# Mutations in a nanobody directed at the RapH N-terminal domain

The nanobody covered a largely helical surface of the RapH N-terminal domain-containing protein from Bacillus altitudinis, where a short acidic loop joins helices carrying both polar and hydrophobic side chains.

Target sequence: MASIPSPVVAIKINEWYKHIKRFNVKEAQKLREEVRKEINVMEEDEQAVLYFQLMEFRHQLMTDYVQPSKEPLEKSDYLKAIEGQGKKMSAIILF

Starting nanobody sequence: DVQLQASGGGSVQAGGSLRLSCVASQNISSFRSVGWYRQVPGSQRERVALIIKGMTMYAGSVEGRFTISRDNAKNSIYLQMNNLKPEDSAVYYCRAYDGKSYWGQGTQVTVSS

Predicted starting complex, target first:
């Protein structure tokens, strides 16, 4: 019933990305946790879900750069998402 | 008209595992999304796991413990539930979505401490 509109979550993913690009690890981690909670109660929107999964991947890359002690994120889930949503990568990048 | 039949519920001790199954009356590959929801009496039904366009999503409370999957050949959707906790006790419903929601009848999961 009380679902979050997908544009609201996408805006927060944009803020998360800004901190990832600047390597603001603490702020990025805080926003990641907020988005993970909100995405589960968000209106179904495959583009927003793809954007979230791309951002999870980017977050892991940031983490691996500063502390490379863990296995990289599995690319197979990312590739499956891209294959199923081929044209949506262009839309996500323009955010 | 799409019919979904859920099964696999039961009683288990905390730390145990269950596998839920949901069989659809038509090809599940044609749906925009398929998923599992759960409900305790007096609460709203909550999304537990979702497959949407080949992407999987999980509620934070079950991530790392539950796995959603599907088998198009068997027309089935599954939820593997590991390391179960008493808080996971609920009626579990499968859902298929194509612009309209189709719900299974539910299967009870009870986790005792």
């Amino acid at each position: 019933m009380a679902s979050i509109p997908s544009p609201v979550v996408a805006i927060k993913i944009n803020e998360w990305y800004k901190h990832i690009k600047r390597f603001n690890v603490k702020e990025a981690q805080k926003l990641r946790e907020e988005v993970r909670k909100e995405i589960n109660v968000m209106e179904e929107d495959e583009q927003a879900v793809l954007y979230f999964q791309l951002m999870e991947f980017r977050h892991q890359l940031m983490t691996d750069y500063v502390q490379p002690s863990k296995e990289p994120l599995e690319k197979s889930d990312y590739l499956k998402a891209i294959e199923g949503q081929g044209k949506k990568m262009s839309a996500i990048i323009l955010f | 008209d799409v019919q979904l039949q859920a099964s696999g519920g039961g009683s288990v001790q905390a730390g145990g595992s269950l596998r839920l199954s949901c069989v659809a009356s038509q090809n599940i590959s044609s749906f925009r999304s398929v998923g599992w929801y759960r409900q305790v009496p007096g609460s709203q039904r909550e999304r537990v796991a979702l497959i949407i366009k080949g992407m999987t999503m999980y509620a934070g409370s079950v991530e790392g413990r539950f796995t959603i999957s599907r088998d198009n050949a068997k027309n089935s959707i599954y939820l593997q539930m590991n390391n179960l906790k008493p808080e996971d006790s609920a009626v579990y419903y499968c859902r298929a979505y194509d612009g309209k929601s189709y719900w299974g009848q539910g299967t009870q999961v009870t986790v005792s401490s």

All structures came from modelling, and all effects on binding were predicted from those models rather than measured. Residues are numbered sequentially along each chain, without an antibody numbering scheme. Each candidate carried mutations in the binder and was compared with the reference, the best design up to that point.

## Ser33Gln and Arg95Lys

The calculation strongly disfavored Ser33Gln with Arg95Lys. In the starting design, Ser33 in CDR1 hydrogen-bonded to target Glu44, and Arg95 in CDR3 formed a salt bridge with it. The candidate had no reliable pose. Lysine kept the charge, but may have been a poor substitute for arginine's broad guanidinium group.

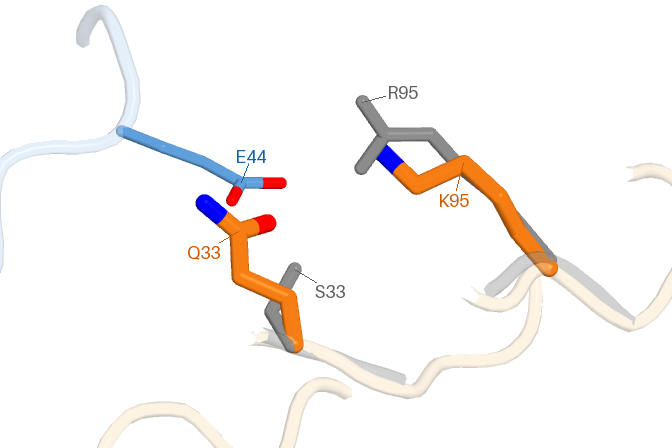
Ser33Gln and Arg95Lys near target Glu44, with old side chains in gray, new ones in orange and target residues in blue. Dashes in these pictures mark polar contacts in a single prediction; some don't hold up in repeat predictions, and the text doesn't count them.

## Ile52Asn and Ala59Asn

Ile52Asn with Ala59Asn was also heavily disfavored. In CDR2, Ile52 had packed against target Glu46 and Val49, while Ala59 only grazed target Asn40. No dependable complex emerged, possibly because a polar amide suited the nonpolar valine poorly.

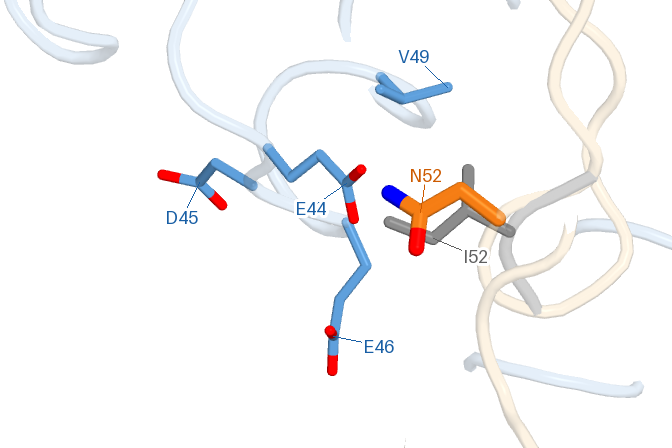
Ile52Asn beside target Glu44, Asp45, Glu46 and Val49.

## Ile52Val and Lys53Leu

Combining Ile52Val and Lys53Leu gave a disfavored candidate, whose placement was uncertain. Valine shortened the side chain resting on target Glu46 and Val49, and leucine removed a positive charge from a CDR2 position touching Glu46. Their effects could not be separated.

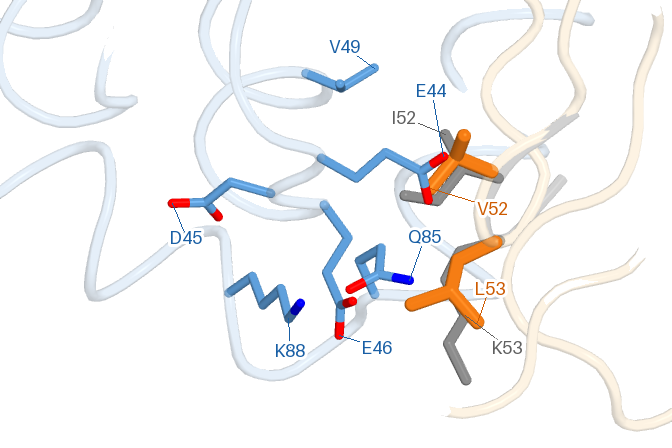
Ile52Val and Lys53Leu near target Glu46 and Val49.

## Lys53His and Arg95Asn

Lys53His with Arg95Asn fell far below the reference in the calculation. The original residues had contacted target Glu46 and Glu44, respectively, and the candidate could not be positioned reliably. Neutral asparagine could not reproduce the Arg95 salt bridge, a plausible contributor.

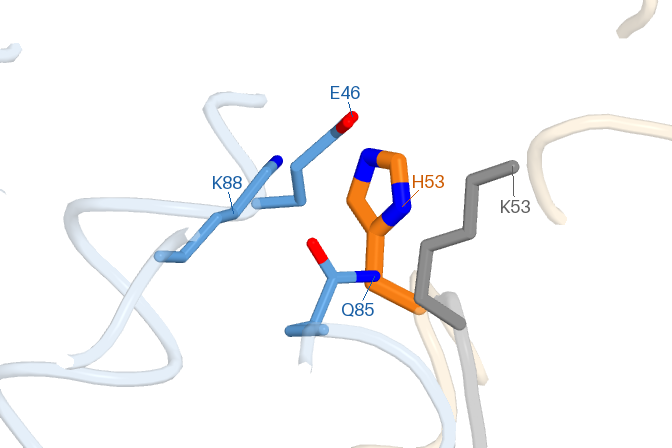
Lys53His near target Glu46, Gln85 and Lys88.

## Thr56Ile and Tyr58Asn

The calculation was essentially indifferent to Thr56Ile with Tyr58Asn, and the reference stayed. CDR2 position 56 kept its hydrogen bond to target Gln53, which ran through the binder's backbone, and position 58 still only brushed target Asn40. Framework Glu63 lost its salt bridge to target Arg36 without an evident net cost.

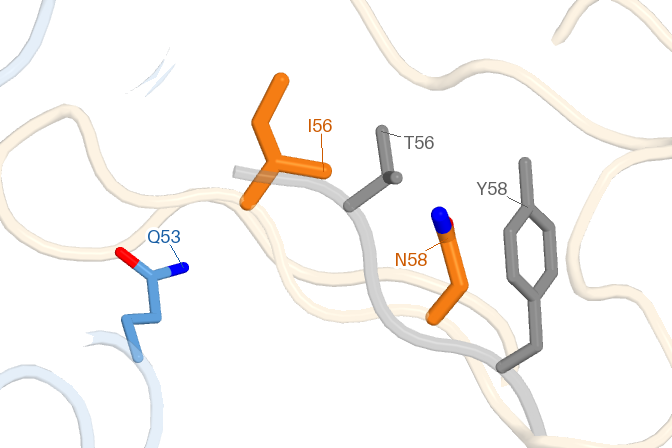
Thr56Ile and Tyr58Asn, shown with target Gln53.

## Leu50Phe and Ile52His

Leu50Phe with Ile52His was strongly disfavored. In the binder's CDR2, Leu50 had lain against target Glu44, and Ile52 against target Glu46 and Val49. The model found no convincing pose, perhaps because rigid rings fitted poorly where aliphatic chains had been.

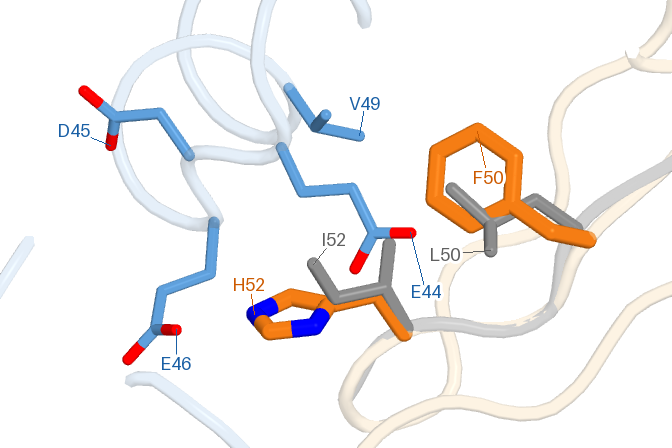
Leu50Phe and Ile52His beside target Glu44, Glu46 and Val49.

## Ser33Gly and Gly54Ser

The calculation weighed heavily against Ser33Gly with Gly54Ser. Ser33 had hydrogen-bonded to target Glu44, whereas Gly54 in CDR2 had no consistent contact. The binding mode became uncertain. Adding or removing glycine can alter backbone conformation, so the missing hydroxyl was not necessarily the cause.

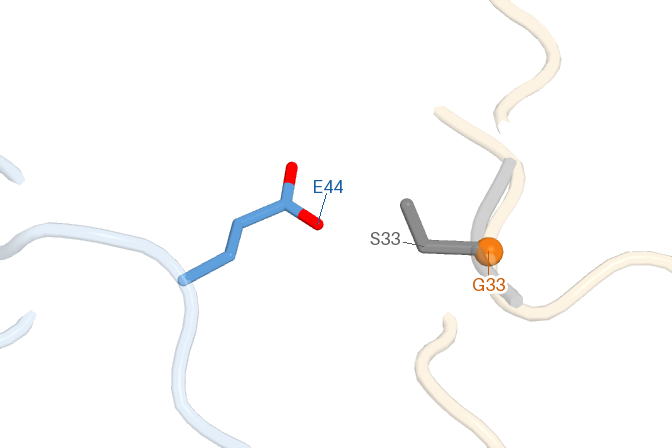
Ser33Gly next to target Glu44.

## Lys53Leu and Thr56Arg

Lys53Leu with Thr56Arg was favored by the calculation and became the reference. The pose shifted. Where the lysine had packed only on target Glu46, Leu53 also reached target Val49 and Leu50, and its backbone hydrogen-bonded to target Gln53. Position 56 gave up its own bond to Gln53, and the arginine merely skimmed target Asn40.

Elsewhere, binder Ile52 gained contact with target Glu44, and binder Met57 with Asn40. Binder Met55 moved from target Glu46 and Leu50 toward Phe52, while framework Arg47 lost its bond to the backbone of target Ile39. Leucine plausibly suited the hydrophobic helix face, but it had been disfavored alongside Ile52Val, so the gain belonged to the pair.

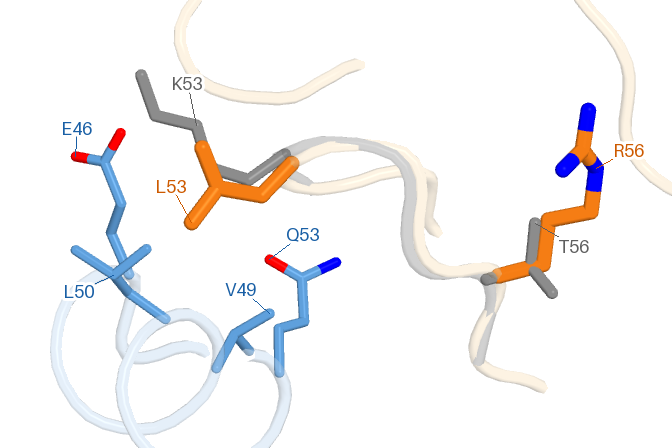
Lys53Leu and Thr56Arg with target Glu46, Val49, Leu50 and Gln53.

## Leu50Val and Tyr58Lys

Against the new reference, Leu50Val with Tyr58Lys was sharply disfavored and yielded no trustworthy pose. Binder Leu50 had packed on target Glu44, and the Tyr58 backbone in this reference hydrogen-bonded to target Asn40. The shorter valine may have fallen short of the glutamate.

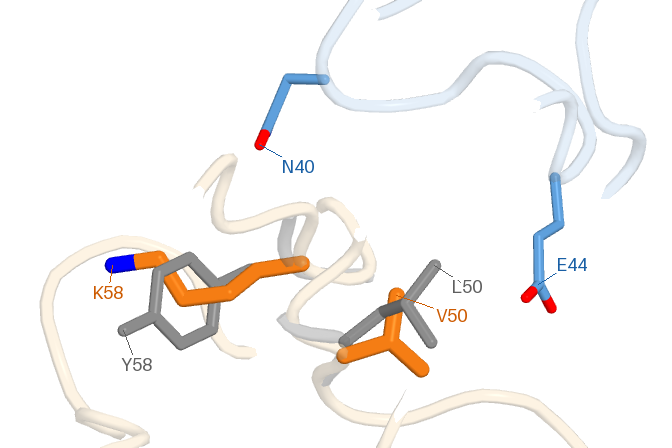
Leu50Val and Tyr58Lys near target Asn40 and Glu44.

## Met57Val and Tyr58Leu

Met57Val with Tyr58Leu likewise fared much worse in the calculation. Both CDR2 residues had engaged target Asn40, Met57 by packing and Tyr58 through its backbone. The candidate's placement was unresolved, and the changed side chains may have disturbed how this segment lay against the target.

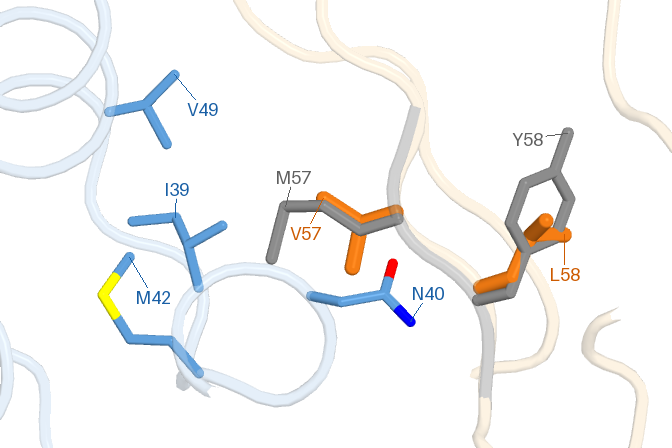
Met57Val and Tyr58Leu near target Ile39, Asn40, Met42 and Val49.

## Arg32Glu and Tyr58His

The calculation strongly disfavored Arg32Glu with Tyr58His, and no clear pose resulted. Arg32 in CDR1 had formed a salt bridge with target Glu46, so the charge reversal probably replaced attraction with repulsion. The effect of histidine at the backbone contact with target Asn40 remained unknown.

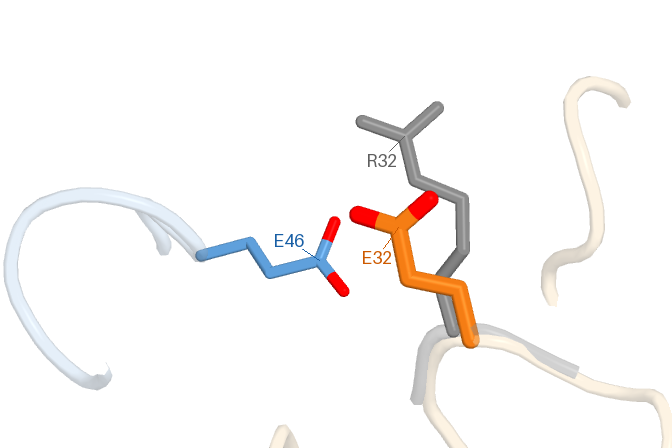
Arg32Glu facing target Glu46.

## Arg32Glu and Leu53Gln

Paired with Leu53Gln, Arg32Glu again gave a heavily disfavored candidate that could not be placed with confidence. Besides removing the salt bridge to target Glu46, the pair made the side chain covering target Val49 and Leu50 polar. The repeated result suggested that the acidic patch resisted added negative charge.

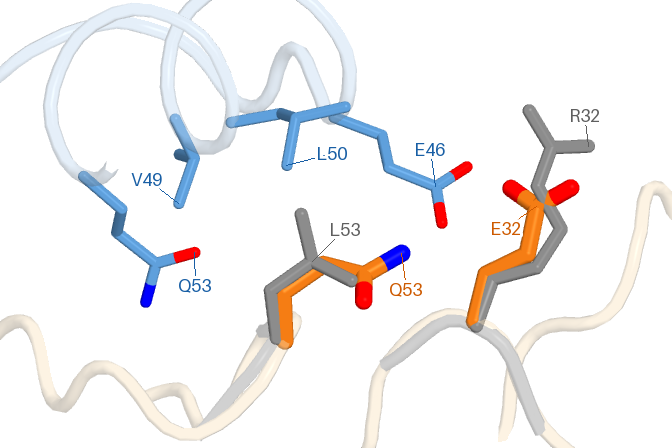
Arg32Glu and Leu53Gln near target Glu46, Val49, Leu50 and Gln53.

## Ile52Leu and Met55Leu

The calculation favored Ile52Leu with Met55Leu, and both were carried forward. Leu52 kept target Glu46 and Val49 but lost Glu44, while Leu55 packed on target Ile39, Val49 and Phe52 as methionine had. The contacts did not explain the gain, although the less flexible Leu55 may have fitted this hydrophobic patch at a lower entropic cost.

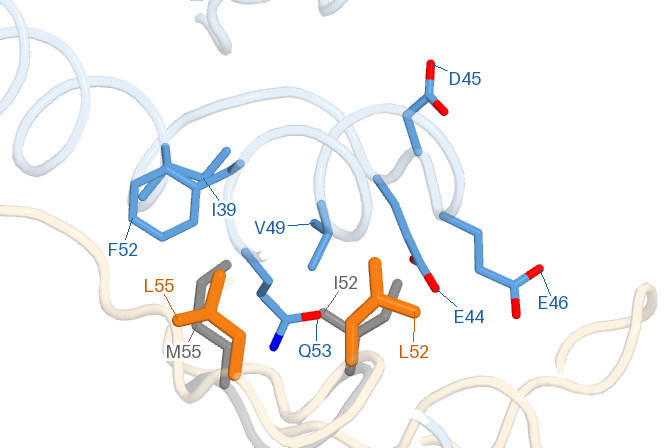
Ile52Leu and Met55Leu against target Ile39, Glu46, Val49 and Phe52.

## Arg56Ile and Tyr58Phe

Arg56Ile with Tyr58Phe was disfavored. Position 56 remained at the fringe of target Asn40, and Phe58 preserved the backbone hydrogen bond to it. With these contacts unchanged, one possible explanation was the loss of positive charge on a binder facing an acidic site.

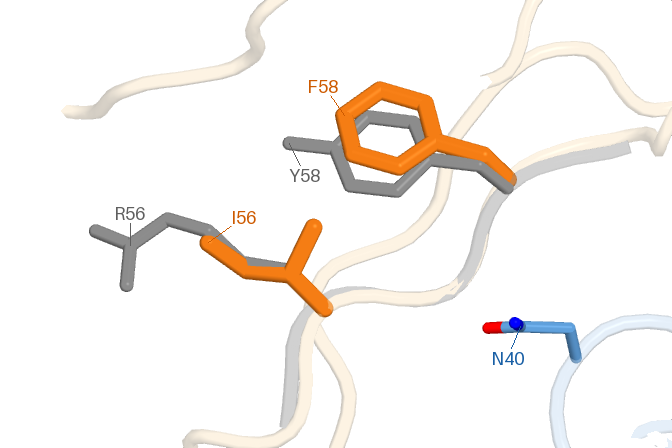
Arg56Ile and Tyr58Phe near target Asn40.

## Leu52Phe and Arg56Tyr

Leu52Phe with Arg56Tyr was disfavored by a wide margin. Phe52 of the binder added target Glu44 and Asp45 to the Glu46 and Val49 contacts, while Tyr56 hardly touched target Asn40. Broader contact was no advantage here, perhaps because the ring shielded carboxylates from water without offering them a partner.

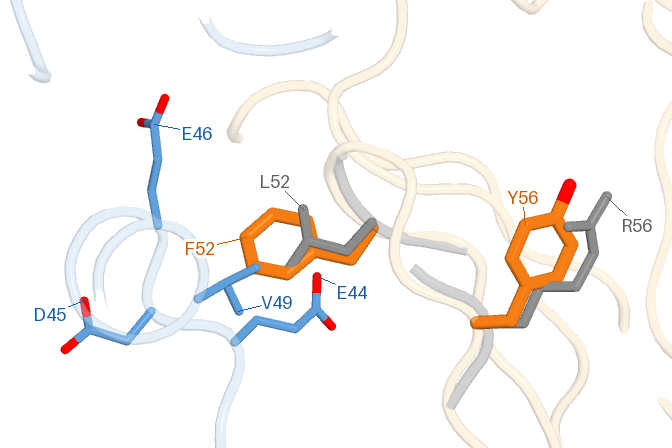
Leu52Phe and Arg56Tyr with target Glu44, Asp45, Glu46 and Val49.

## Ser33Ala and Tyr97Arg

Ser33Ala with Tyr97Arg was favored and became the next reference. Tyr97 in CDR3 had only grazed target Glu44, whereas Arg97 formed salt bridges with both Glu44 and Glu46. These plausibly outweighed the hydrogen bond to Glu44 that Ala33 gave up, though neither mutation was tested alone. Binder Leu52 regained Glu44, binder Glu63 hydrogen-bonded to target Asn40, and binder Leu53 lost contact with target Val49.

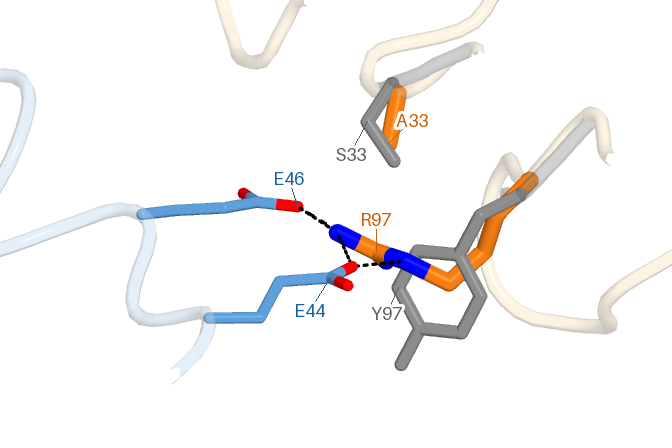
Ser33Ala and Tyr97Arg beside target Glu44 and Glu46.

## Leu53Arg and Arg56Thr

The calculation strongly disfavored Leu53Arg with Arg56Thr. Arg53 retained the leucine's contacts with target Glu46, Leu50 and Gln53, and added a hydrogen bond to the backbone of target Ile93. Thr56 stayed marginal to target Asn40. The contacts left the decline unexplained, although a charge beside the target's Leu50 may have been costly.

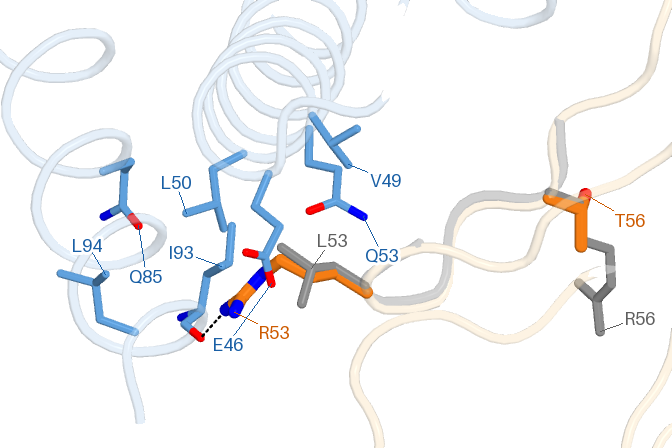
Leu53Arg and Arg56Thr with target Glu46, Leu50, Gln53 and Ile93.

## Leu53Trp and Arg95Ile

Leu53Trp with Arg95Ile was heavily disfavored, and the binder took a different pose. Trp53 left target Glu46, Leu50 and Gln53 for Leu61, Leu73, Glu74, Lys75 and Tyr78. Ile95 lacked the salt bridge to target Glu44 and only brushed target Tyr65. Losing that anchor while adding a bulky ring probably destabilized the earlier arrangement.

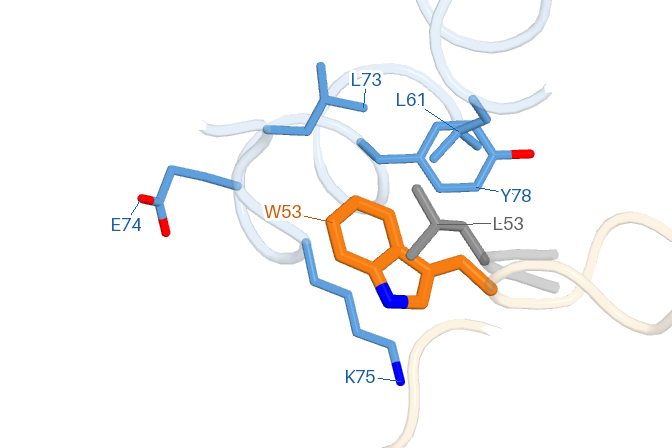
Leu53Trp among target Leu61, Leu73, Glu74, Lys75 and Tyr78.

## Leu53Tyr and Gly54Gln

Leu53Tyr with Gly54Gln came out far behind the reference in the calculation. Tyr53 still packed on target Glu46 and Leu50 and added a hydrogen bond to Glu46, but lost the backbone bond to target Gln53, which position 54 barely reached before or after. Binder Arg32 and Leu52 also lost packing on target Glu46 and Glu44, respectively, suggesting that the larger residues unsettled their neighbors.

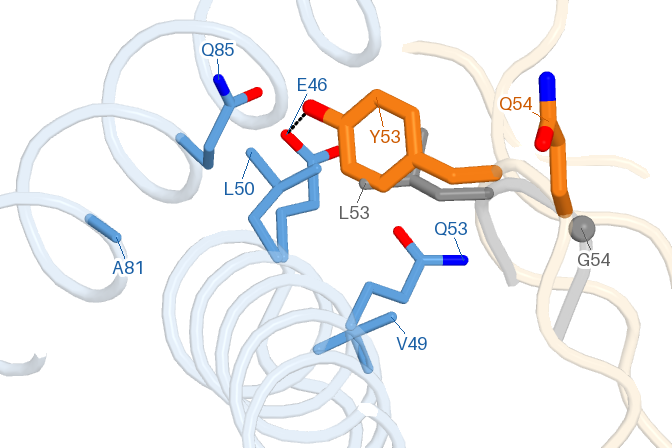
Leu53Tyr and Gly54Gln near target Glu46, Val49, Leu50 and Gln53.

## The resulting design

The best design carried Ser33Ala, Ile52Leu, Lys53Leu, Met55Leu, Thr56Arg and Tyr97Arg. The calculation favored it strongly over the start, and its interface was predicted with confidence.

Final nanobody sequence: DVQLQASGGGSVQAGGSLRLSCVASQNISSFRAVGWYRQVPGSQRERVALILLGLRMYAGSVEGRFTISRDNAKNSIYLQMNNLKPEDSAVYYCRARDGKSYWGQGTQVTVSS

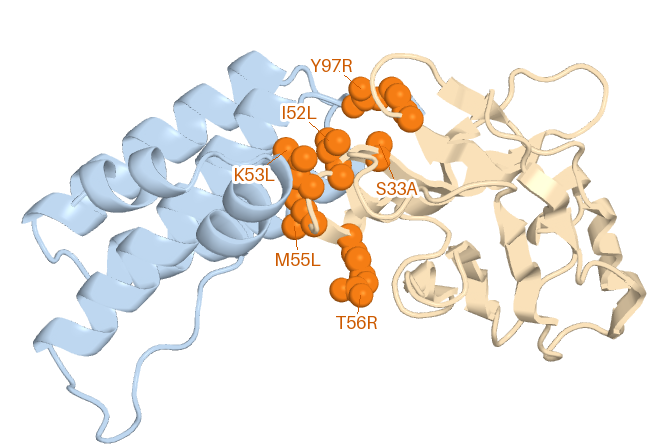
The final complex, with the target in pale blue, the binder in pale orange and side chains that differ from the start as orange spheres.

## What the predictions favor on this target

The predictions favored arginines around the target's acidic patch: binder Arg95 at Glu44, Arg32 at Glu46 and Arg97 spanning both. They also favored medium-sized aliphatic side chains in CDR2. Binder Leu50 and Leu52 rested on Glu44, with Leu52 extending to Glu46 and Val49. Binder Leu53 covered target Glu46 and Leu50, and Leu55 covered target Ile39, Val49 and Phe52.

Hydrogen bonds completed the modelled interface, from binder Arg47 to the backbone of target Asn40 and Met42, from Glu63 and the Tyr58 backbone to Asn40, and from the Leu53 backbone to target Gln53. Binder Met57 also packed on Asn40. Arg56 made little contact, yet every candidate that replaced it was disfavored.

Because mutations came in pairs, these preferences remained inferences. The predictions argued against an acid at binder position 32, any tested replacement of Arg95, aromatic rings at positions 50, 52 or 53, and polar residues in place of the aliphatic ones at 52 and 53. Extra contacts alone did not ensure better predicted binding.